A binder for this site on ribosome-binding factor A from Cardinium faces a chemical problem: the surface is largely helical and rich in arginine and lysine. Each of these side chains ends in a positive charge but reaches it through a flexible hydrocarbon stem, so the surface is charged and greasy at once.

Target sequence: MVQATHAIKIKQMAKLVQRELGILFLIETARLFGGAVISVTTVDLSSDLSLAKVYLSFSLNEEQATLLQKIDGHKSTMRRLLGKRVAGKMHKIPNLKFIIDRSVMQGARVTALIDQLEAD

Starting antibody Fv: VH: QVQLQESGAEVMKPGASVKISCKATGYTSTYDYTEWMKQRPGGGLEYIGEIYPGDGATYYNEKFKGKATFTADTSSNTAYMQLSSLTSEDSAVYYCARGNFLPEYWGQGTTLTVSS VL: DIELTQSPATLSVTPGDSVSLSCRASQSVSKRLHWYQQKSHEPPRLLIKYASTLASGIPSRFSGSGSGTDFTLSINSVETEDFGMYFCGQDLSDPETFGGGTKLEIK

Computed backbone of the complex, before any changes:
């Protein structure tokens, strides 16, 4: 009973973080990320609000590790900007960990692109 | 009950450097920034900048770049601000503050006097 | 930098009077405007956060209103412990900035 109510609140806060980070990536992409199109596919928020695992999808598959490294280099900036947007609605702003969403890539042609051996 | 304890008053000569500490006690989030403010006698508050102790990230007000340097020691829950190349313009009370993205809890202040 | 202009600079009142203090921002700060009280020889104390939310432990005679550029702190029936300085501060835009303050003093 109490665990179900807590889990619902965590899910609601995770959706808030997902929405607001998605907006932040749109606002900041030209300045910080070279105009890359970055989508937040899901947020896994810890129950104590200390950590948000932020799963990302990129519109282009080229240089994904380089783009992730660039995003990771700005994680403190992104956390600070997120905090300014959500602090009135959340009592604690999590640290961010950015992860490429491999489940999105399961249906994608990542191997086909790297595996130019069959089709170039 | 969050409590911020700053180091004691300092009297320094021009050209010296000083390091002010701000120790947090009580149960509080470790994910809050420590902010630093300056207040000259009869004057208002000036924001110097902030440090996130989780990863050491800093943000400085442009007016204080080169003057102030922030560090933190997470093992002791203590943040530090170093002021370099002191002048009489640095004579002020310095506050640290913490909170969830706003300065909710304030230290008692550290009075710095720079005299020739 | 966002400039915060407080008025009046000084208010002289008798205990029991009700007062309003003004803070005007040079550009919109949305609701990210906070009010602080500072008594002599003390650090600032947070009174109102996000324009209108009363901070923990603050008496209900304090209230805040406004959004965007114009903000008001109201004190209903001033008590002797309320005399001191009042500052507004914004943290929407970097760097954070503070108003010059309003001194509330006994008439």
């Amino acid at each position: 009973m109490v665990q179900a109510t807590h889990a619902i609140k965590i899910k609601q806060m995770a959706k808030l973080v997902q929405r607001e980070l998605g907006i932040l990536f749109l606002i900041e992409t030209a300045r910080l990320f070279g105009g890359a199109v970055i989508s937040v596919t899901t947020v896994d928020l810890s129950s104590d609000l200390s950590l948000a695992k932020v799963y990302l999808s990129f519109s282009l598959n080229e240089e994904q590790a380089t783009l992730l490294q660039k995003i990771d280099g700005h994680k403190s900036t992104m956390r600070r900007l997120l905090g300014k947007r959500v602090a009135g609605k959340m009592h604690k702003i999590p640290n961010l960990k950015f992860i490429i969403d491999r489940s999105v890539m399961q249906g994608a042609r990542v191997t086909a692109l790297i595996d130019q051996l069959e089709a170039d | 009950q969050v409590q911020l304890q700053e180091s004691g008053a300092e009297v320094m000569k021009p050209g010296a450097s000083v390091k002010i500490s701000c120790k947090a006690t009580g149960y509080t989030s470790t994910y809050d920034y420590t902010e630093w403010m300056k207040q000259r006698p009869g004057g208002g508050l000036e924001y110097i900048g902030e440090i996130y102790p989780g990863d050491g990230a800093t943000y400085y007000n442009e007016k204080f770049k080169g003057k102030a340097t922030f560090t933190a020691d997470t093992s002791s829950n203590t943040a530090y601000m170093q002021l370099s190349s002191l002048t009489s313009e640095d004579s002020a009370v310095y506050y640290c503050a913490r909170g969830n993205f706003l300065p909710e809890y304030w230290g008692q202040g550290t009075t710095l006097t720079v005299s020739s | 930098d966002i400039e915060l202009t407080q008025s009046p600079a000084t208010l002289s009142v008798t205990p029991g009077d009700s007062v309003s203090l003004s803070c005007r921002a040079s550009q919109s700060v949305s609701k990210r405007l906070h009010w602080y009280q500072q008594k002599s020889h003390e650090p600032p104390r947070l009174l109102i956060k996000y324009a209108s939310t009363l901070a923990s432990g603050i008496p209900s005679r304090f209230s805040g209103s406004g959004s965007g550029t114009d903000f008001t702190l109201s004190i209903n029936s001033v008590e002797t412990e309320d005399f001191g300085m009042y500052f507004c501060g914004q943290d929407l835009s970097d760097p954070e900035t503070f108003g010059g303050g309003t001194k509330l003093e006994i008439k």

All structures and binding effects described here are computed, and none is measured. HC and LC mark the binder's heavy and light chains, numbered sequentially rather than by an antibody scheme; residues without a chain label belong to the target.

## Variant 1: HC 57 and LC 32

The binder bearing HC A57R and LC R32K is predicted to underperform the running best, here the starting design, by a wide margin. HC A57 only grazes S76, while LC R32 lies against K84 and hydrogen-bonds to its backbone. The variant cannot be placed reliably. Lysine may fail to reproduce that bond, or the added arginine may be repelled by the basic surface.

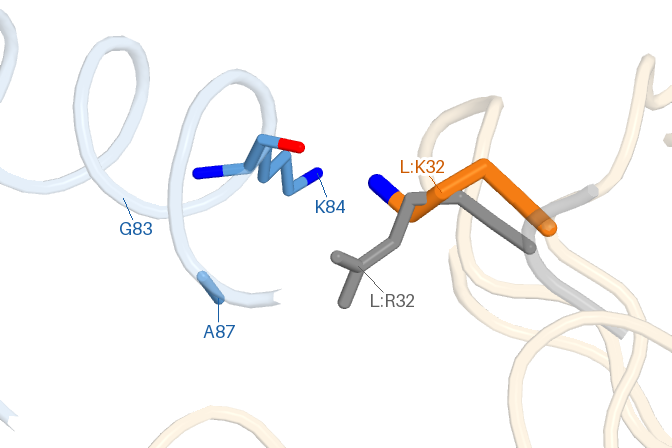
LC R32K near target G83, K84 and A87, with the old side chain gray, the new one orange and target residues blue. Only one of the repeated predictions is pictured each time, with dashes for its possible hydrogen bonds; some don't hold up in repeat predictions, and the text doesn't count them.

## Variant 2: HC 31 and 57

The model says HC Y31T with HC A57Y weakens the interface. HC Y31, in CDR-H1, rests against S50, K92 and N95, and its backbone bonds to R79. Threonine offers much less surface, while tyrosine adds bulk near S76. The resulting pose is uncertain, and the two effects cannot be separated.

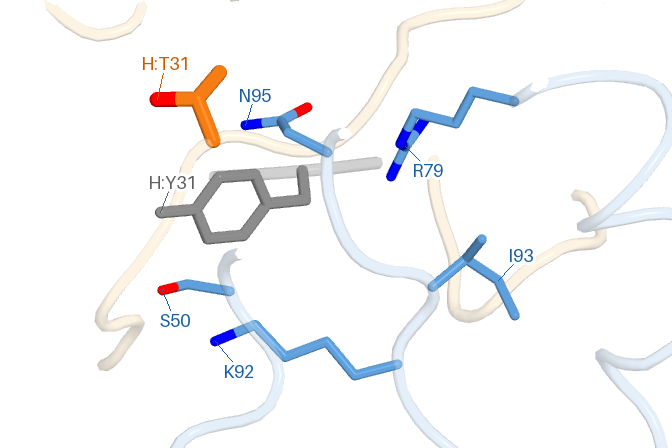
HC Y31T with target S50, R79, K92, I93 and N95.

## Variant 3: HC 100 and LC 32

With HC N100M and LC R32L, predicted binding falls sharply. HC N100, in CDR-H3, hydrogen-bonds to the backbone of M90 and H91, much as LC R32 does at K84. Both replacements are nonpolar, and losing these bonds may be why no dependable pose emerges.

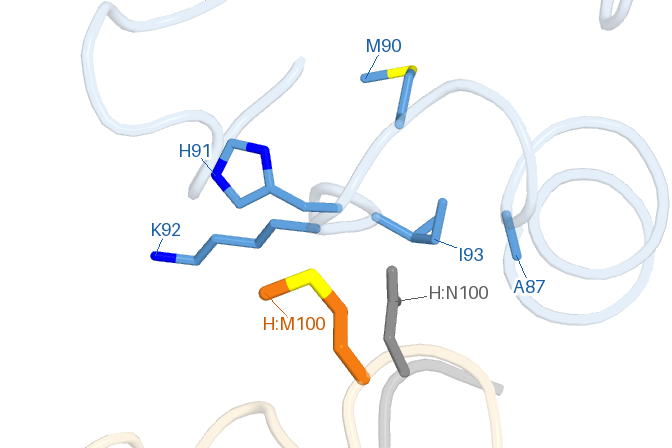
HC N100M beside target A87 and M90 through I93.

## Variant 4: HC 33 and LC 32

The binder bearing HC Y33N and LC R32F is expected to fall far short of the running best. HC Y33 brushes S76, R79 and R80; the variant's own contacts are unresolved. Three losing variants now share the removal of LC R32, which suggests that it helps hold the starting pose, although it never changes alone.

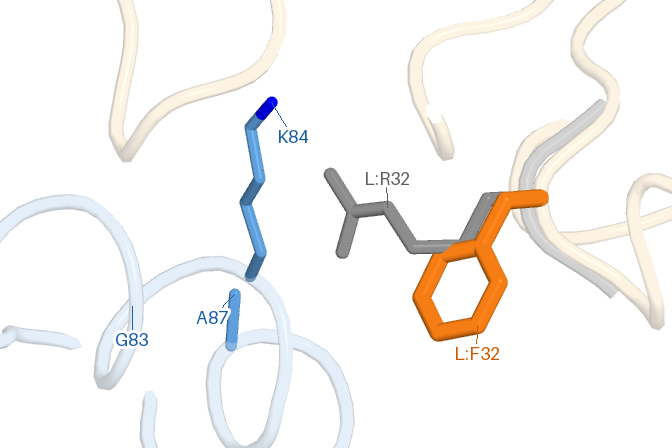
LC R32F near target G83, K84 and A87.

## Variant 5: HC 31

The model says HC Y31S weakens the interface. The pose is again uncertain, but here a single change is responsible. Serine keeps a hydroxyl and gives up the ring that meets S50, K92 and N95, so the position probably needs a broad packing surface.

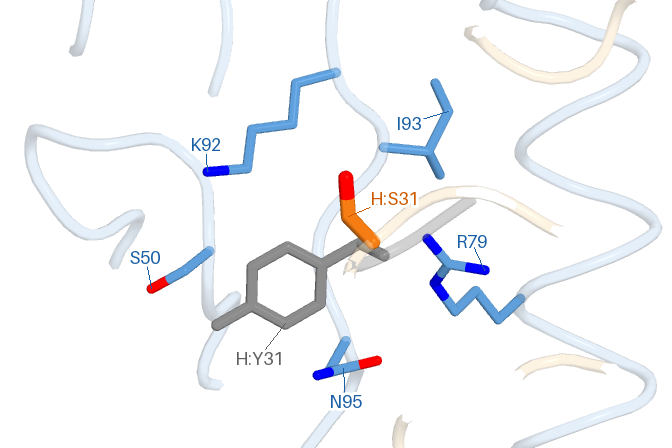
HC Y31S with target S50, R79, K92, I93 and N95.

## Variant 6: HC 101 and LC 93

With HC F101G and LC S93Q, predicted binding goes up, and both changes are kept. HC F101 lies against R79, R80, G83 and I93, whereas glycine only skims K84 and A87. LC S93 has no lasting contact, but the longer glutamine reaches I27 and hydrogen-bonds to its backbone.

The binder also shifts. HC D55 trades a hydrogen bond to S76 for a salt bridge with R79, HC Y31 meets I93, and LC L92 meets I27. HC Y52 loses its packing on R79, and HC N100 its bond to M90. Removing the ring may permit this new seating, but neither change earns the credit alone.

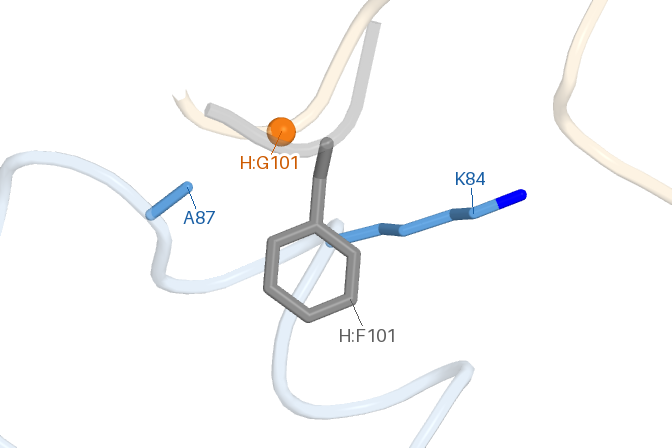
HC F101G near target K84 and A87.

## Variant 7: HC 59 and LC 94

The binder bearing HC Y59I and LC D94N is predicted to do much worse than the running best. Both original residues engage R80, the tyrosine by packing and the CDR-L3 aspartate by a salt bridge. Asparagine keeps the shape without the charge, and isoleucine lacks the flat ring. Loosening both holds plausibly explains why the binder finds no clear placement.

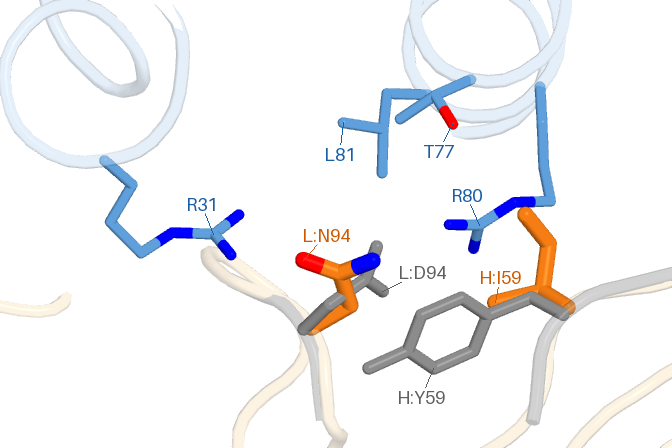
LC D94N and HC Y59I around target R31, T77, R80 and L81.

## Variant 8: HC 31 and 52

The model says HC Y31F with HC Y52L strengthens the interface, and the pair is carried forward. Tyrosine at HC 31 packs only on I93 in this pose; phenylalanine extends across V86, A87 and M90 through I93. Without its hydroxyl, the ring may settle better into this partly hydrophobic patch, consistent with the losses for serine and threonine. HC 52 grazes R79 before and after, and HC Y33 gains contact with K84. The ring is the likelier contributor, though it is not tested alone.

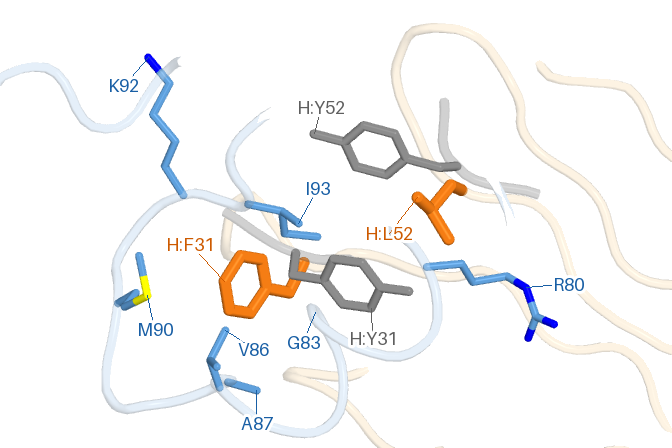
HC Y31F and HC Y52L with target R80, G83, V86, A87, M90, K92 and I93.

## Variant 9: HC 52 and LC 94

With HC L52E and LC D94Q, predicted binding drops steeply. The variant's position is uncertain. Glutamate near R79 might seem complementary, but any benefit fails to offset what is lost, most plausibly the salt bridge from LC D94 to R80, which neutral glutamine cannot form.

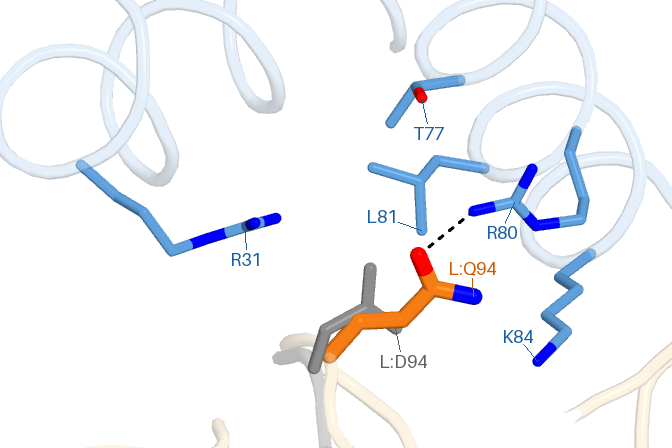
LC D94Q among target R31, T77, R80, L81 and K84.

## Variant 10: HC 50, HC 101 and LC 50

The binder bearing HC E50I, HC G101L and LC Y50F is predicted to trail the running best badly. HC E50 forms salt bridges with both R80 and K84, which isoleucine cannot replace. Leucine returns bulk to HC 101 near K84 and A87, while LC Y50 has only a glancing contact with K84. Lost charge and crowding are both plausible causes, but there is no trustworthy pose to decide between them.

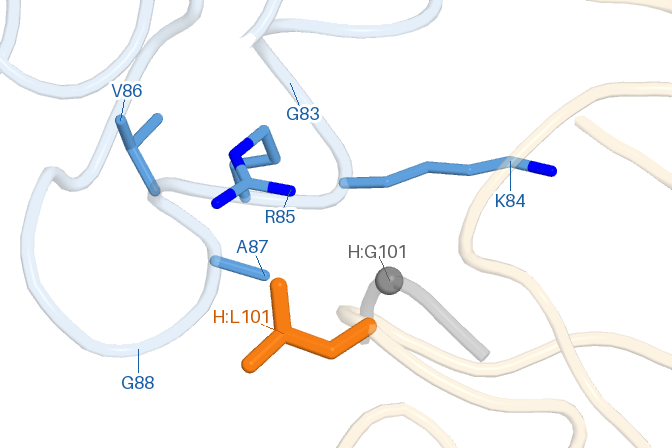
HC G101L beside target G83 through G88.

## Variant 11: HC 100

The model says HC N100K strengthens the interface, and this variant becomes the running best. Asparagine packs against A87, whereas lysine merely brushes it, so the contacts do not explain the gain. Evidently, added positive charge is not always penalized on this basic target.

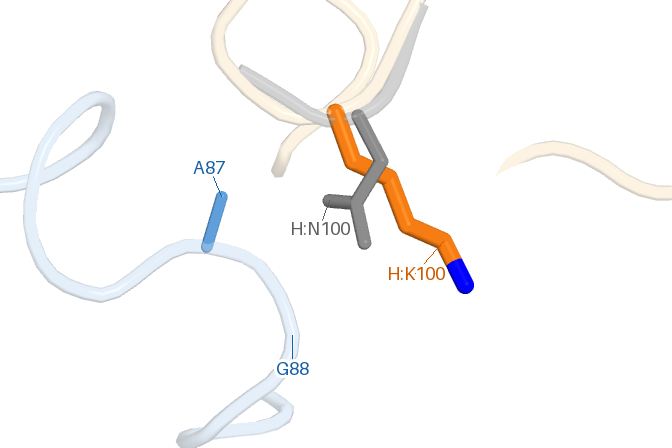
HC N100K near target A87 and G88.

## Variant 12: LC 32 and 94

With LC R32Y and LC D94M, predicted binding goes down heavily. LC R32 now sits near the like charge of R85, so tyrosine could relieve some repulsion. Methionine, however, cannot pair with the charge of R80, and this may dominate. No reliable placement is found.

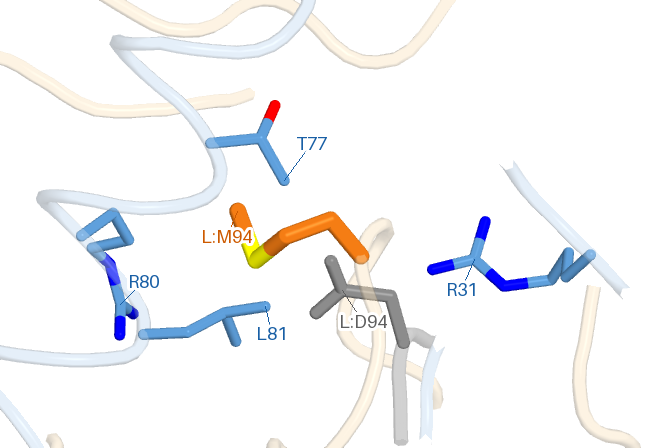
LC D94M among target R31, T77, R80 and L81.

## Variant 13: HC 55 and LC 94

The binder bearing HC D55G and LC D94H is expected to underperform the running best by far. The aspartates form salt bridges with R79 and R80, respectively. Neither replacement keeps a persistent contact, and the binder adopts another pose, suggesting that these charge pairs help set its orientation.

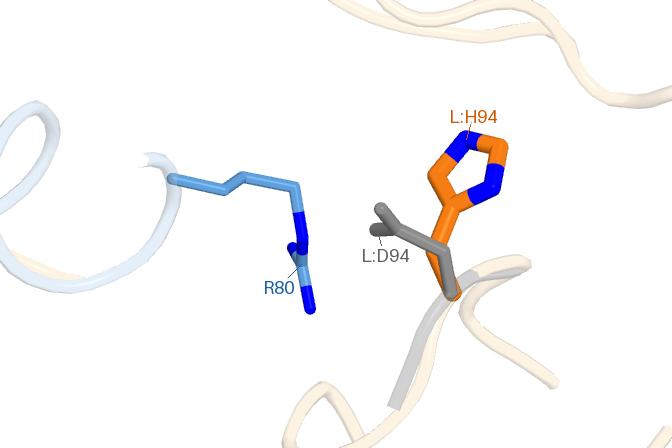
LC D94H with target R80.

## Variant 14: HC 53, HC 57 and LC 92

The model says HC P53I, HC A57L and LC L92I together strengthen the interface, and all three are kept. Where alanine grazes S76, HC L57 packs against both S76 and R80. A medium nonpolar side chain may suit the arginine's stem, although the losing variants with arginine or tyrosine here carry other changes and start from an earlier pose. LC 92 stays against I27, HC 53 has no stable contact before or after, and HC F31 loses M90. The gain belongs to the set.

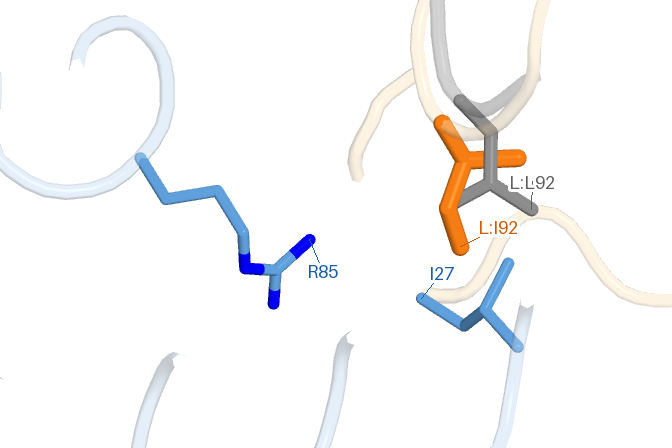
LC L92I near target I27 and R85.

## What the target favors

Variant 14 is the overall best, predicted to bind far better than the starting design and with a confidently modelled interface. It carries HC Y31F, Y52L, P53I, A57L, N100K and F101G, along with LC L92I and S93Q.

Final sequence: VH: QVQLQESGAEVMKPGASVKISCKATGYTSTFDYTEWMKQRPGGGLEYIGEILIGDGLTYYNEKFKGKATFTADTSSNTAYMQLSSLTSEDSAVYYCARGKGLPEYWGQGTTLTVSS VL: DIELTQSPATLSVTPGDSVSLSCRASQSVSKRLHWYQQKSHEPPRLLIKYASTLASGIPSRFSGSGSGTDFTLSINSVETEDFGMYFCGQDIQDPETFGGGTKLEIK

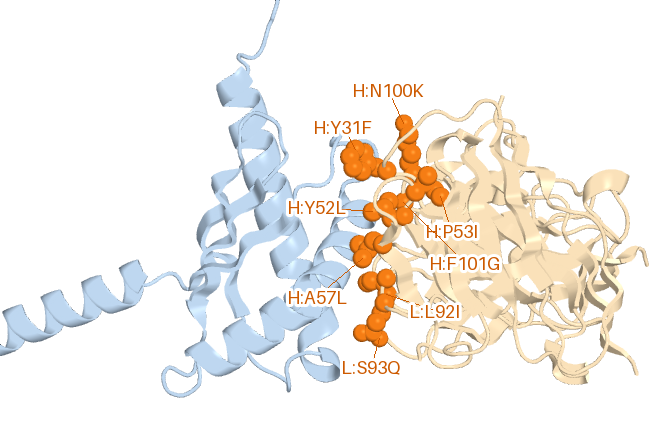
The final complex, with the target pale blue, the binder pale orange and side chains that differ from the start as orange spheres.

The predictions favor carboxylates facing the basic helix: HC D55 at R79, HC E50 and LC D94 at R80, and HC E35, HC E50 and LC E96 at K84. Packing surrounds these pairs, with HC L57 and HC Y59 against R80, and HC Y33 against G83 and K84 while it bonds to the backbone of R80 and K84.

On one flank, the favored design sets an aromatic ring at HC 31 against H91, K92 and I93, with HC L52 also meeting I93. On the other, I27 takes an aliphatic side chain at LC 92 and a hydrogen-bonding glutamine at LC 93.

The predictions discourage small polar residues at HC 31 and, more tentatively, renewed bulk at HC 101 or replacement of LC R32. Above all, they favor keeping the interface acids: every variant that removes HC E50, HC D55 or LC D94 fares far worse, although each also carries another change.